Biochemist: The target is a CoA-binding protein from the Bacteroidota/Chlorobiota group: MNEVEIMRNTKSFAIIGASAKEDSYGFKLVKSLTDVGYKVFPINPKYPDIYGLTTYNSTEDLPELPENIVLAMSAVNNLKVLNSLQKFKSSNIWLPPECWNDELVNKAVEMNLNILKDLCPIGTYLKLNFELKKENN

Our starting minibinder has 63 residues: QISIEELVRAIIESLEEMGFEVREGVVERSVYAVLAAFPNSPPDKDFFRRIYRALQRRLLEEL

The predicted pose of the binder on its target:
Amino acid sequence: MNEVEIMRNTKSFAIIGASAKEDSYGFKLVKSLTDVGYKVFPINPKYPDIYGLTTYNSTEDLPELPENIVLAMSAVNNLKVLNSLQKFKSSNIWLPPECWNDELVNKAVEMNLNILKDLCPIGTYLKLNFELKKENN
Amino acid sequence: QISIEELVRAIIESLEEMGFEVREGVVERSVYAVLAAFPNSPPDKDFFRRIYRALQRRLLEEL
């Protein structure tokens, strides 16, 4: 299933590396996905709340299995949490631009995770909407 | 065929839907900057697919 079909059909995103800093990528992910109607679970132990949403310390604290997990930190920091994702084999694991390196990708593949390399949900939503407008011409 | 104006408008609408404050000049500049990097990419049905990731990265930097 390609990323546009995922955005069309999916309902939920957990954001590892979410942030309350409004200029950060992690905040933009939480805000944009929430504003267009996805259920968003921000994950960052530093914040109790981001954009009015309950924020979780880790994936272990989530109230349900998210359909998507975005690794929105540096590749080094994403690598530190990758083992905690072993049980999320049915989830799509988004590795946005500048958030991955070959070591992270190779390990995620060895773990049989379903990765979306070098893709961001914000940009994928743009692509979905553009394809929908093209269909309606 | 997709016009550049249609592409810019579609991007603005999507960004506003996602809660971004959008200046048309920023979006238009980003589109033309990407077009300059892909000089053999006419705005046809496969255009957005060919430039998608570069455009995505550039727009997020401007927001």

How does it sit?

Structural biologist: The binder's first and third helices lie against the target's helical stretch from I122 to K133, while the loop after helix 1 reaches target K28 and S32. All structures and binding outcomes here come from computation rather than experiment.

Biochemist: Take G19→Q + K45→E + R53→V + Q56→S. Loop residue G19 grazes target K31. In helix 3, K45 is free, R53 brushes target L119 and Q56 meets G123. Is this mutant predicted to outperform the parent sequence, our best so far?

Structural biologist: No, it underperforms, with no reliable pose. Shortening 53 and 56 may leave helix 3 undersupported.

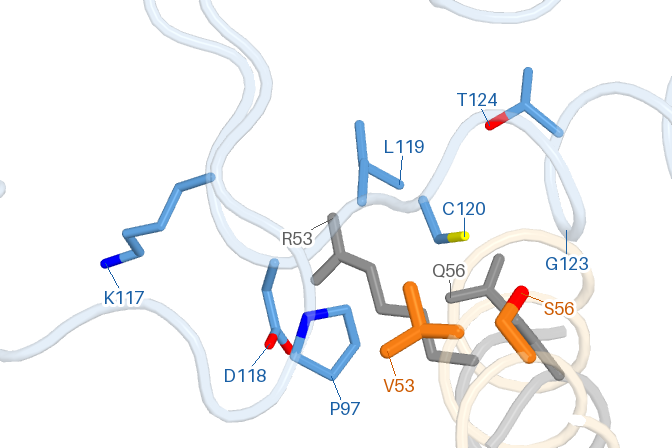
Binder Q56→S and R53→V near target L119 and G123, with old side chains gray, new ones orange and target residues blue. Throughout, dashed lines are the polar contacts of just the one model drawn; the text goes by what most predictions agree on, which may be fewer bonds.

Biochemist: In helix 1, E17 hydrogen-bonds to target Y125 and N129; in helix 3, R57 skims target P97. Does E17→Q + R57→F improve predicted binding?

Structural biologist: No, it declines, and the placement is uncertain. Glutamine can still hydrogen-bond, so the cause is unclear.

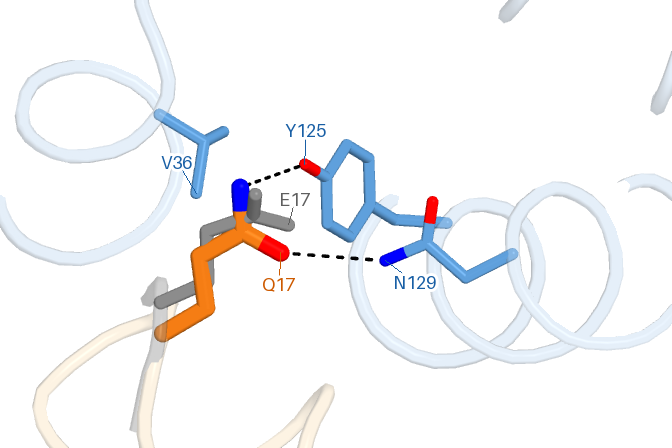
E17→Q near target Y125 and N129.

Biochemist: E17→V + M18→N + R53→L + Q56→L includes helix 1's M18, nestled among target S32, V36, I122 and Y125. Stronger or weaker?

Structural biologist: Weaker, as modelled, without a settled pose. Polar asparagine probably suits that largely hydrophobic patch poorly.

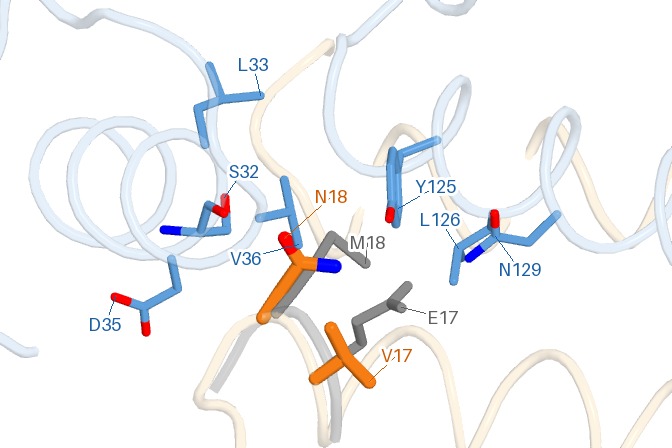
M18→N and E17→V near target V36 and Y125, overlaid on the parent pose.

Biochemist: Along helix 1, L7 contacts target F130, A10 grazes it and E13 pairs with K133. Does L7→K + A10→Y + E13→N change the grip?

Structural biologist: Yes, it is predicted to lose hold, with no clear docking. Lysine may be a poor partner for that ring.

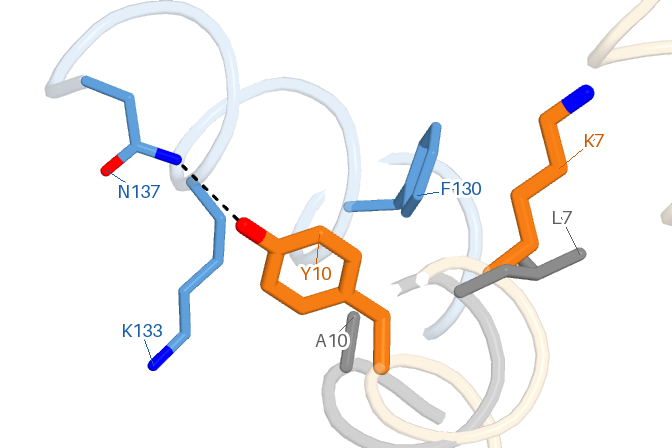
A10→Y and L7→K near target F130 and K133.

Biochemist: Helix 3's Y52 rests on target G123 and K127. Does L7→F + A10→N + E17→R + Y52→E compromise binding?

Structural biologist: In the prediction, yes. No dependable pose emerges; trading an aromatic ring for a charge could sacrifice packing.

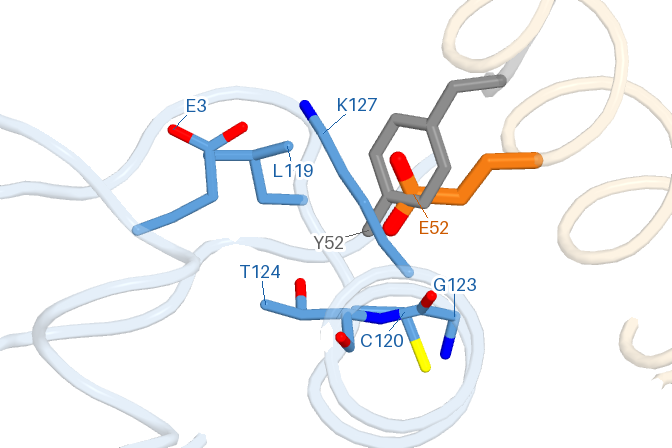
Y52→E near target G123 and K127.

Biochemist: L15 in helix 1 touches target L126, and L60 in helix 3 touches Y25 and I122. True or false: L15→I + M18→K + Q56→R + L60→Q costs binding.

Structural biologist: True, computationally, and the arrangement is unresolved. Polar replacements at 18 and 60 plausibly disrupt hydrophobic packing around target I122.

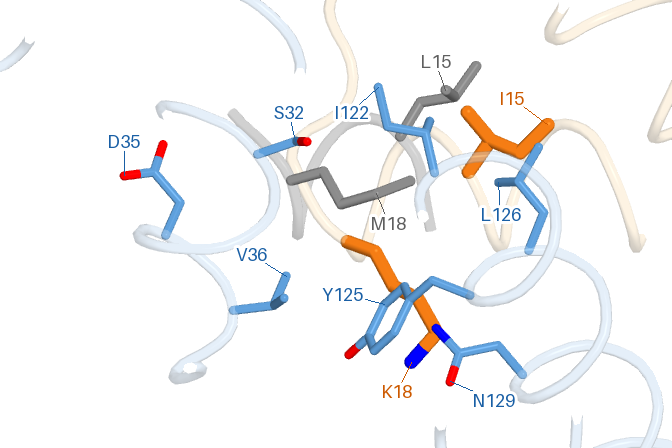
M18→K and L15→I near target I122 and L126, overlaid on the parent pose.

Biochemist: The loop's F20 lies against target K28, S32 and I122. Does E17→Q + G19→M + F20→L outperform the parent sequence?

Structural biologist: No, it is expected to underperform, and has no trustworthy pose. Leucine may cover less surface than the ring.

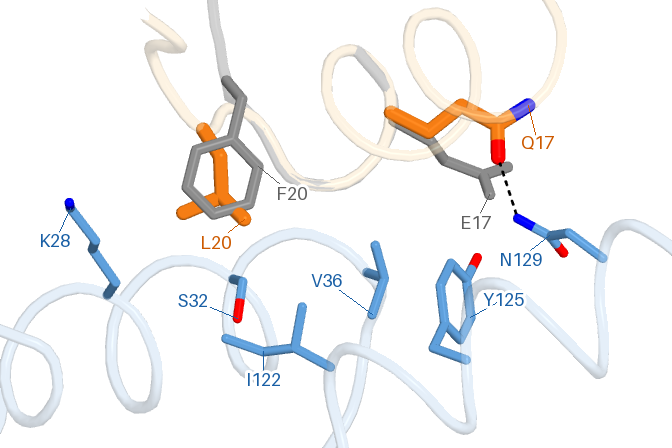
E17→Q and F20→L near target Y125 and K28.

Biochemist: Helix 1's I11 brushes target L126, and terminal L63 brushes K28. Is binding improved with L7→N + I11→V + E17→M + L63→G?

Structural biologist: No, predicted binding falls, with the position undetermined. Methionine cannot replace glutamate's hydrogen bonds, which may contribute.

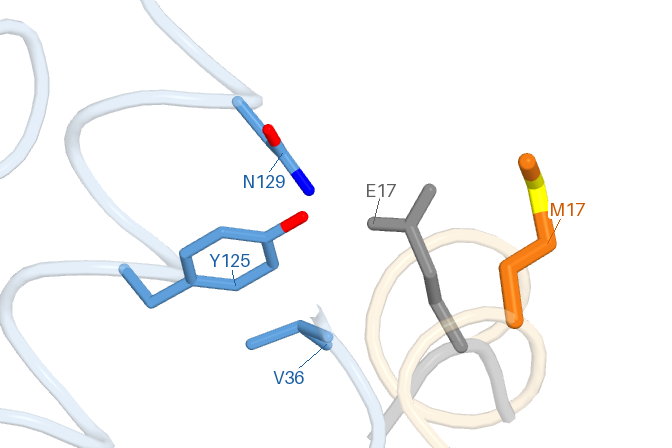
E17→M near target Y125 and N129, overlaid on the parent pose.

Biochemist: E17→Y + R53→Y + Q56→N revisits residues facing target Y125, L119 and G123, respectively. A stronger binder or a weaker one?

Structural biologist: A weaker one, by prediction. Without a credible pose, I cannot say whether the rings crowd anything.

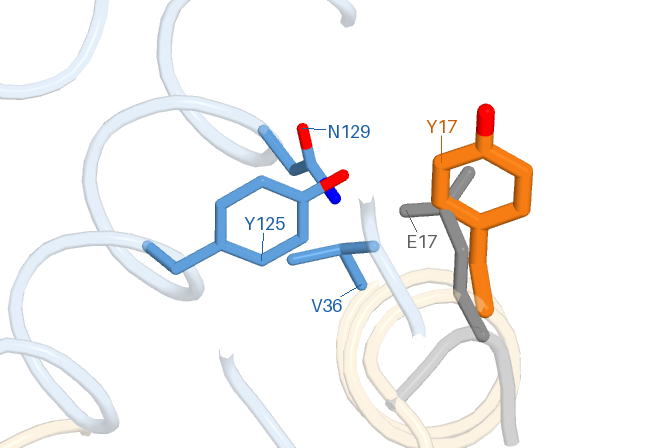
E17→Y near target Y125 and N129, overlaid on the parent pose.

Biochemist: E17→T + M18→W + Y52→S alters contacts with target Y125 and K127. Does it hold on differently?

Structural biologist: Yes, the modelled hold loosens, and no pose is convincing. Tryptophan may be too bulky and serine too small.

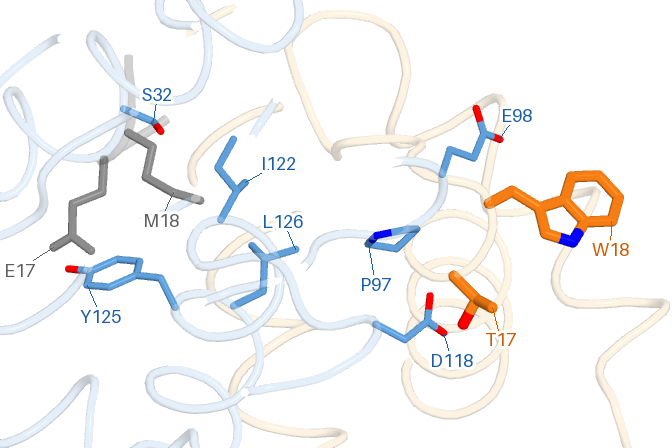
M18→W and E17→T with target I122 and Y125, overlaid on the parent pose.

Biochemist: Does E13→Q + E17→R + Q56→Y, at residues facing target K133, Y125 and G123, compromise binding?

Structural biologist: Yes, according to the model, which cannot place it firmly. Removing both helix 1 acids could hurt, masking whatever tyrosine does.

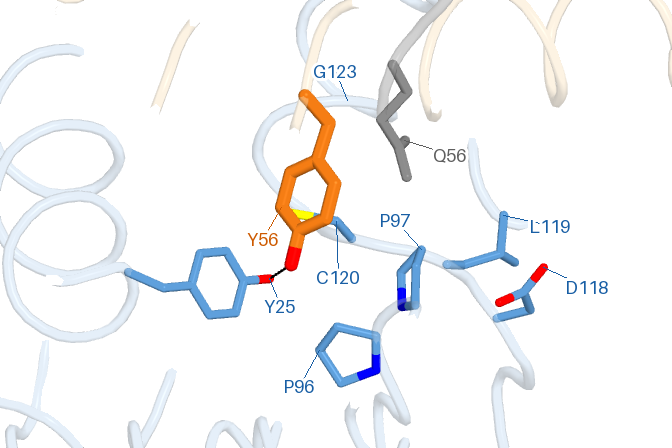
Q56→Y near target P97 and G123.

Biochemist: Helix 3's F48 leans on target K127 and F130. True or false: F20→Q + F48→Q costs binding.

Structural biologist: True, predicted binding drops, leaving no stable placement. Losing both rings probably removes too much packing.

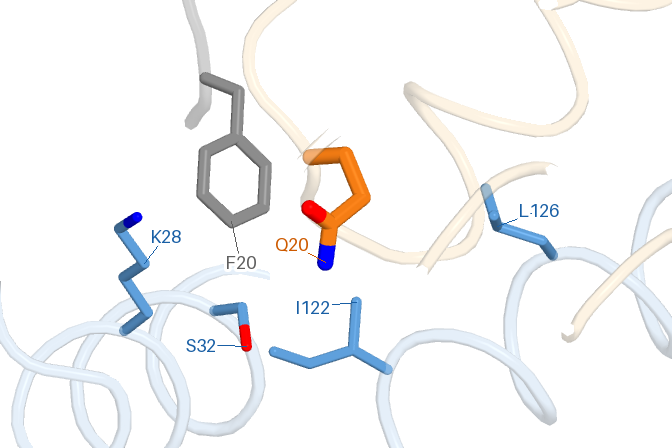
F20→Q near target K28 and I122, overlaid on the parent pose.

Biochemist: I2, near the binder's N-terminus, touches target F130. Does I2→L + E13→I, replacing K133's partner too, outperform the parent sequence?

Structural biologist: No, they are predicted to perform alike, so the parent stays. L2 reaches target F130 and K134, while I13 has no lasting contact. The salt bridge seems dispensable, unless leucine compensates.

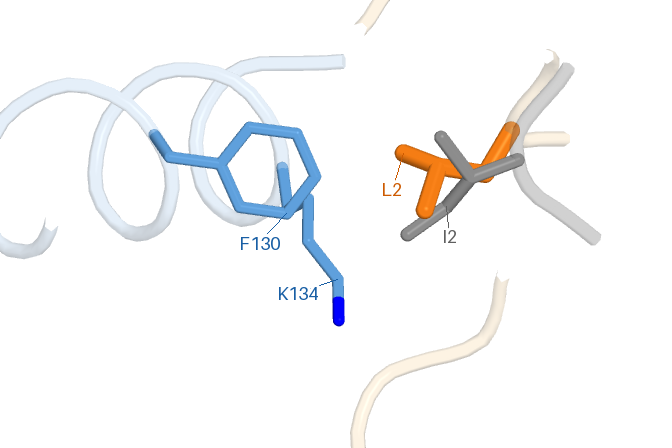
I2→L near target F130 and K134.

Biochemist: Y52→F + R53→Q + Q56→Y changes the helix 3 face over target L119, G123 and K127. Has binding improved?

Structural biologist: Yes, predicted binding improves greatly, making this the parent sequence. F52 meets target L126, K127 and F130. Q53 hydrogen-bonds to target T124 and the C120 backbone, and Y56 spreads across Y25, P97, C120, I122 and G123. Binder L15 and F48 lose their packing. Glycine's missing side chain probably leaves room for a ring, though Q56→Y appeared in a losing mutant, so context matters.

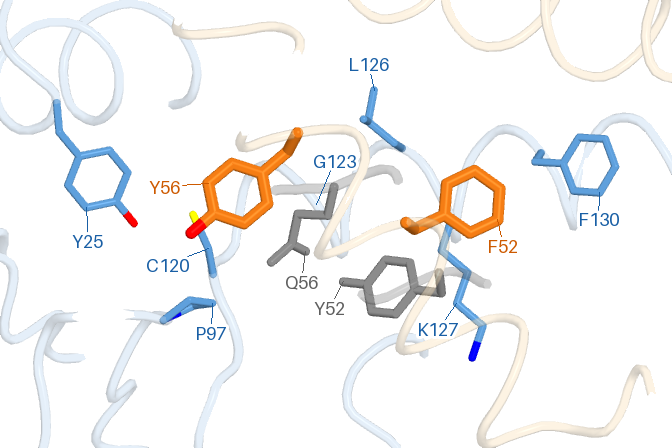
Q56→Y and Y52→F near target P97, G123, L126 and F130.

Biochemist: Binder R57 now salt-bridges target E98. With L7→I + Y56→S + R57→Q, which also changes the F130 contact and that ring, is it stronger or weaker?

Structural biologist: Much weaker, in the model. I7 still meets target F130, but S56 keeps only I122, and Q57 touches P97 without the salt bridge. The helix 3 losses are the likelier cause.

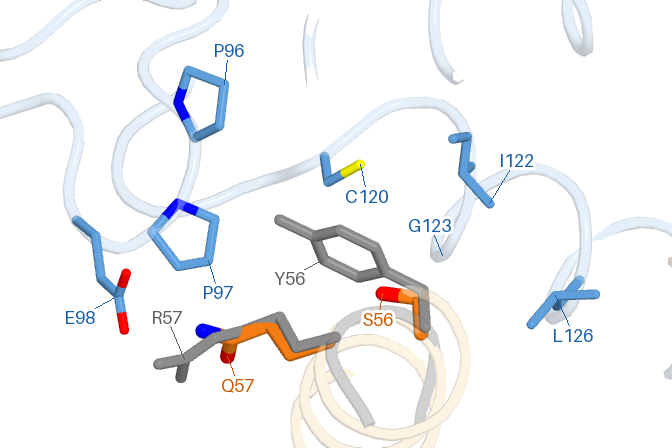
Y56→S and R57→Q near target P97, E98 and I122.

Biochemist: A10 now contacts target F130 and K133, and F20 contacts K28, K31 and S32. F48 and L63 only graze the target. Does A10→V + F20→Y + F48→R + L63→M change the hold?

Structural biologist: Yes, it is predicted to hold better, and becomes the parent sequence. V10 adds target N129, while Y20 keeps K31 and hydrogen-bonds to S32. M63 remains peripheral, and R48 sits near the like-charged target K134. Valine's bulk and tyrosine's hydroxyl may help, but neither is tested alone.

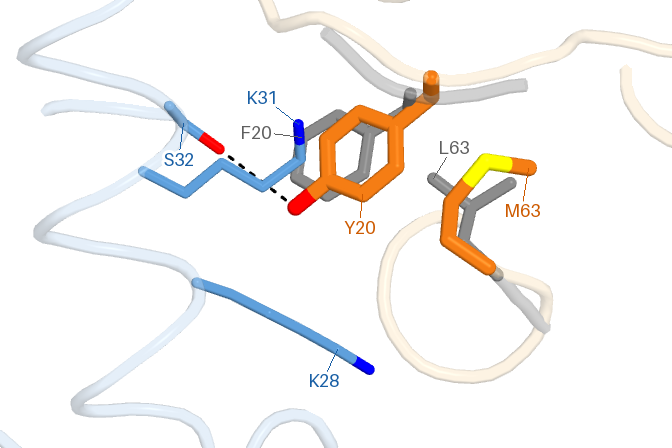
F20→Y and L63→M near target K28, K31 and S32.

Biochemist: Helix 1's E6 skims target K133, M63 skims K28, and Y56 covers the P97 patch. Does E6→I + Y56→M + M63→R compromise binding?

Structural biologist: Yes, severely, by the prediction. I6 gains target F130 and R63 hangs free. M56 touches target I122, G123 and L126 but misses Y25, P97 and C120. A flexible chain apparently cannot replace the broad ring.

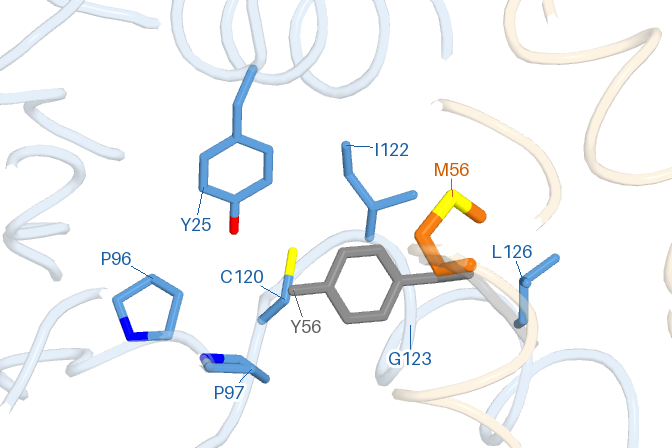
Y56→M near target Y25, P97 and I122.

Biochemist: Neither K45 nor E61, at opposite ends of helix 3, has a steady target contact. True or false: K45→D + E61→P costs binding.

Structural biologist: False; it gains predicted binding and becomes the parent sequence. D45 salt-bridges target K127, perhaps outweighing repulsion from E3 and E131. P61 only brushes target K28, while binder M63 settles against that lysine. Some hydrogen bonds to target N129 and K31 disappear.

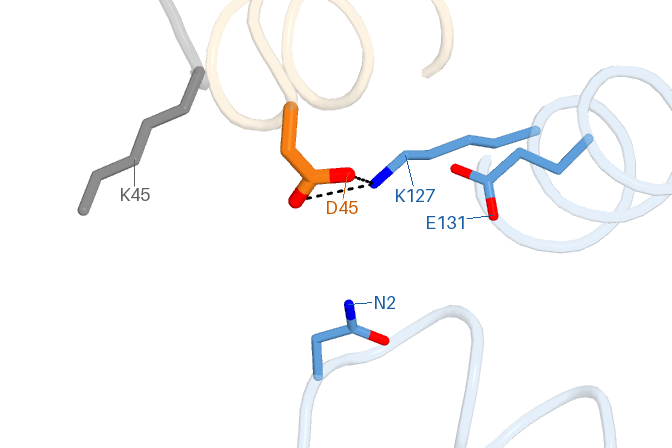
K45→D near target K127 and E131.

Biochemist: E17 still bonds to target Y125, Y20 touches K31, R57 pairs with E98, and loop residue F38 is off the interface. Does E17→L + Y20→F + F38→L + R57→S outperform the parent sequence?

Structural biologist: No, it underperforms in the model. F20 adds target K28 and S32, and L38 stays clear, but L17 only skims the surface and S57 loses contact. The missing hydrogen bond and salt bridge probably matter.

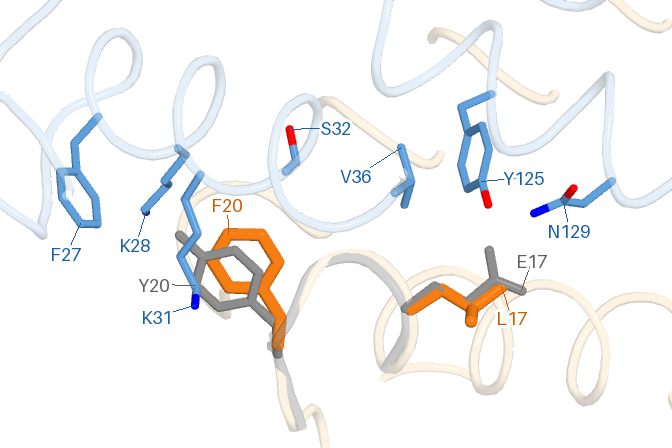
Y20→F and E17→L near target K31, S32 and Y125.

Biochemist: Which design is best overall, and what does this target want?

Structural biologist: The best carries A10→V + F20→Y + K45→D + F48→R + Y52→F + R53→Q + Q56→Y + E61→P + L63→M. It has a confident modelled interface and far better predicted binding than the start: QISIEELVRVIIESLEEMGYEVREGVVERSVYAVLAAFPNSPPDDDFRRRIFQALYRRLLPEM

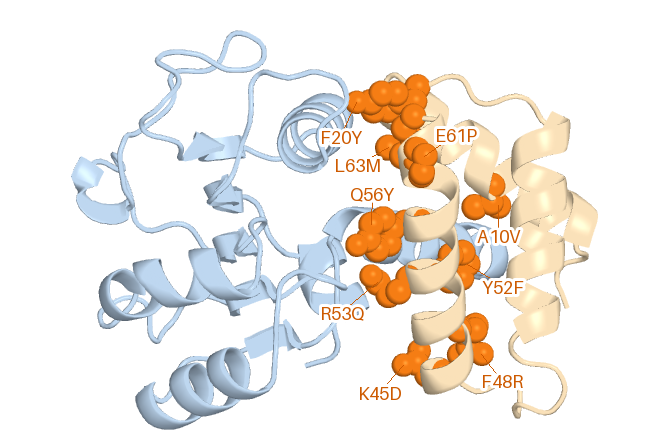
The final complex, with the target pale blue, the binder pale orange and side chains that differ from the start as orange spheres.

Structural biologist: The predictions favor an aromatic at binder position 56, over target P97 and G123, and another at 52, against L126 and F130. They favor hydrophobic residues at 2, 7 and 10 around target F130, methionine at 18 beside V36 and I122, leucine at 60 against Y25, and a ring at 20 beside K31.

Around that core, they favor binder Q53 bonding to target T124, E17 to Y125, R57 pairing with E98 and D45 with K127. Avoid shrinking Y56, making 7, 18 or 60 polar, or replacing E17 or R57. Because the mutations always come in groups, each single preference remains an inference.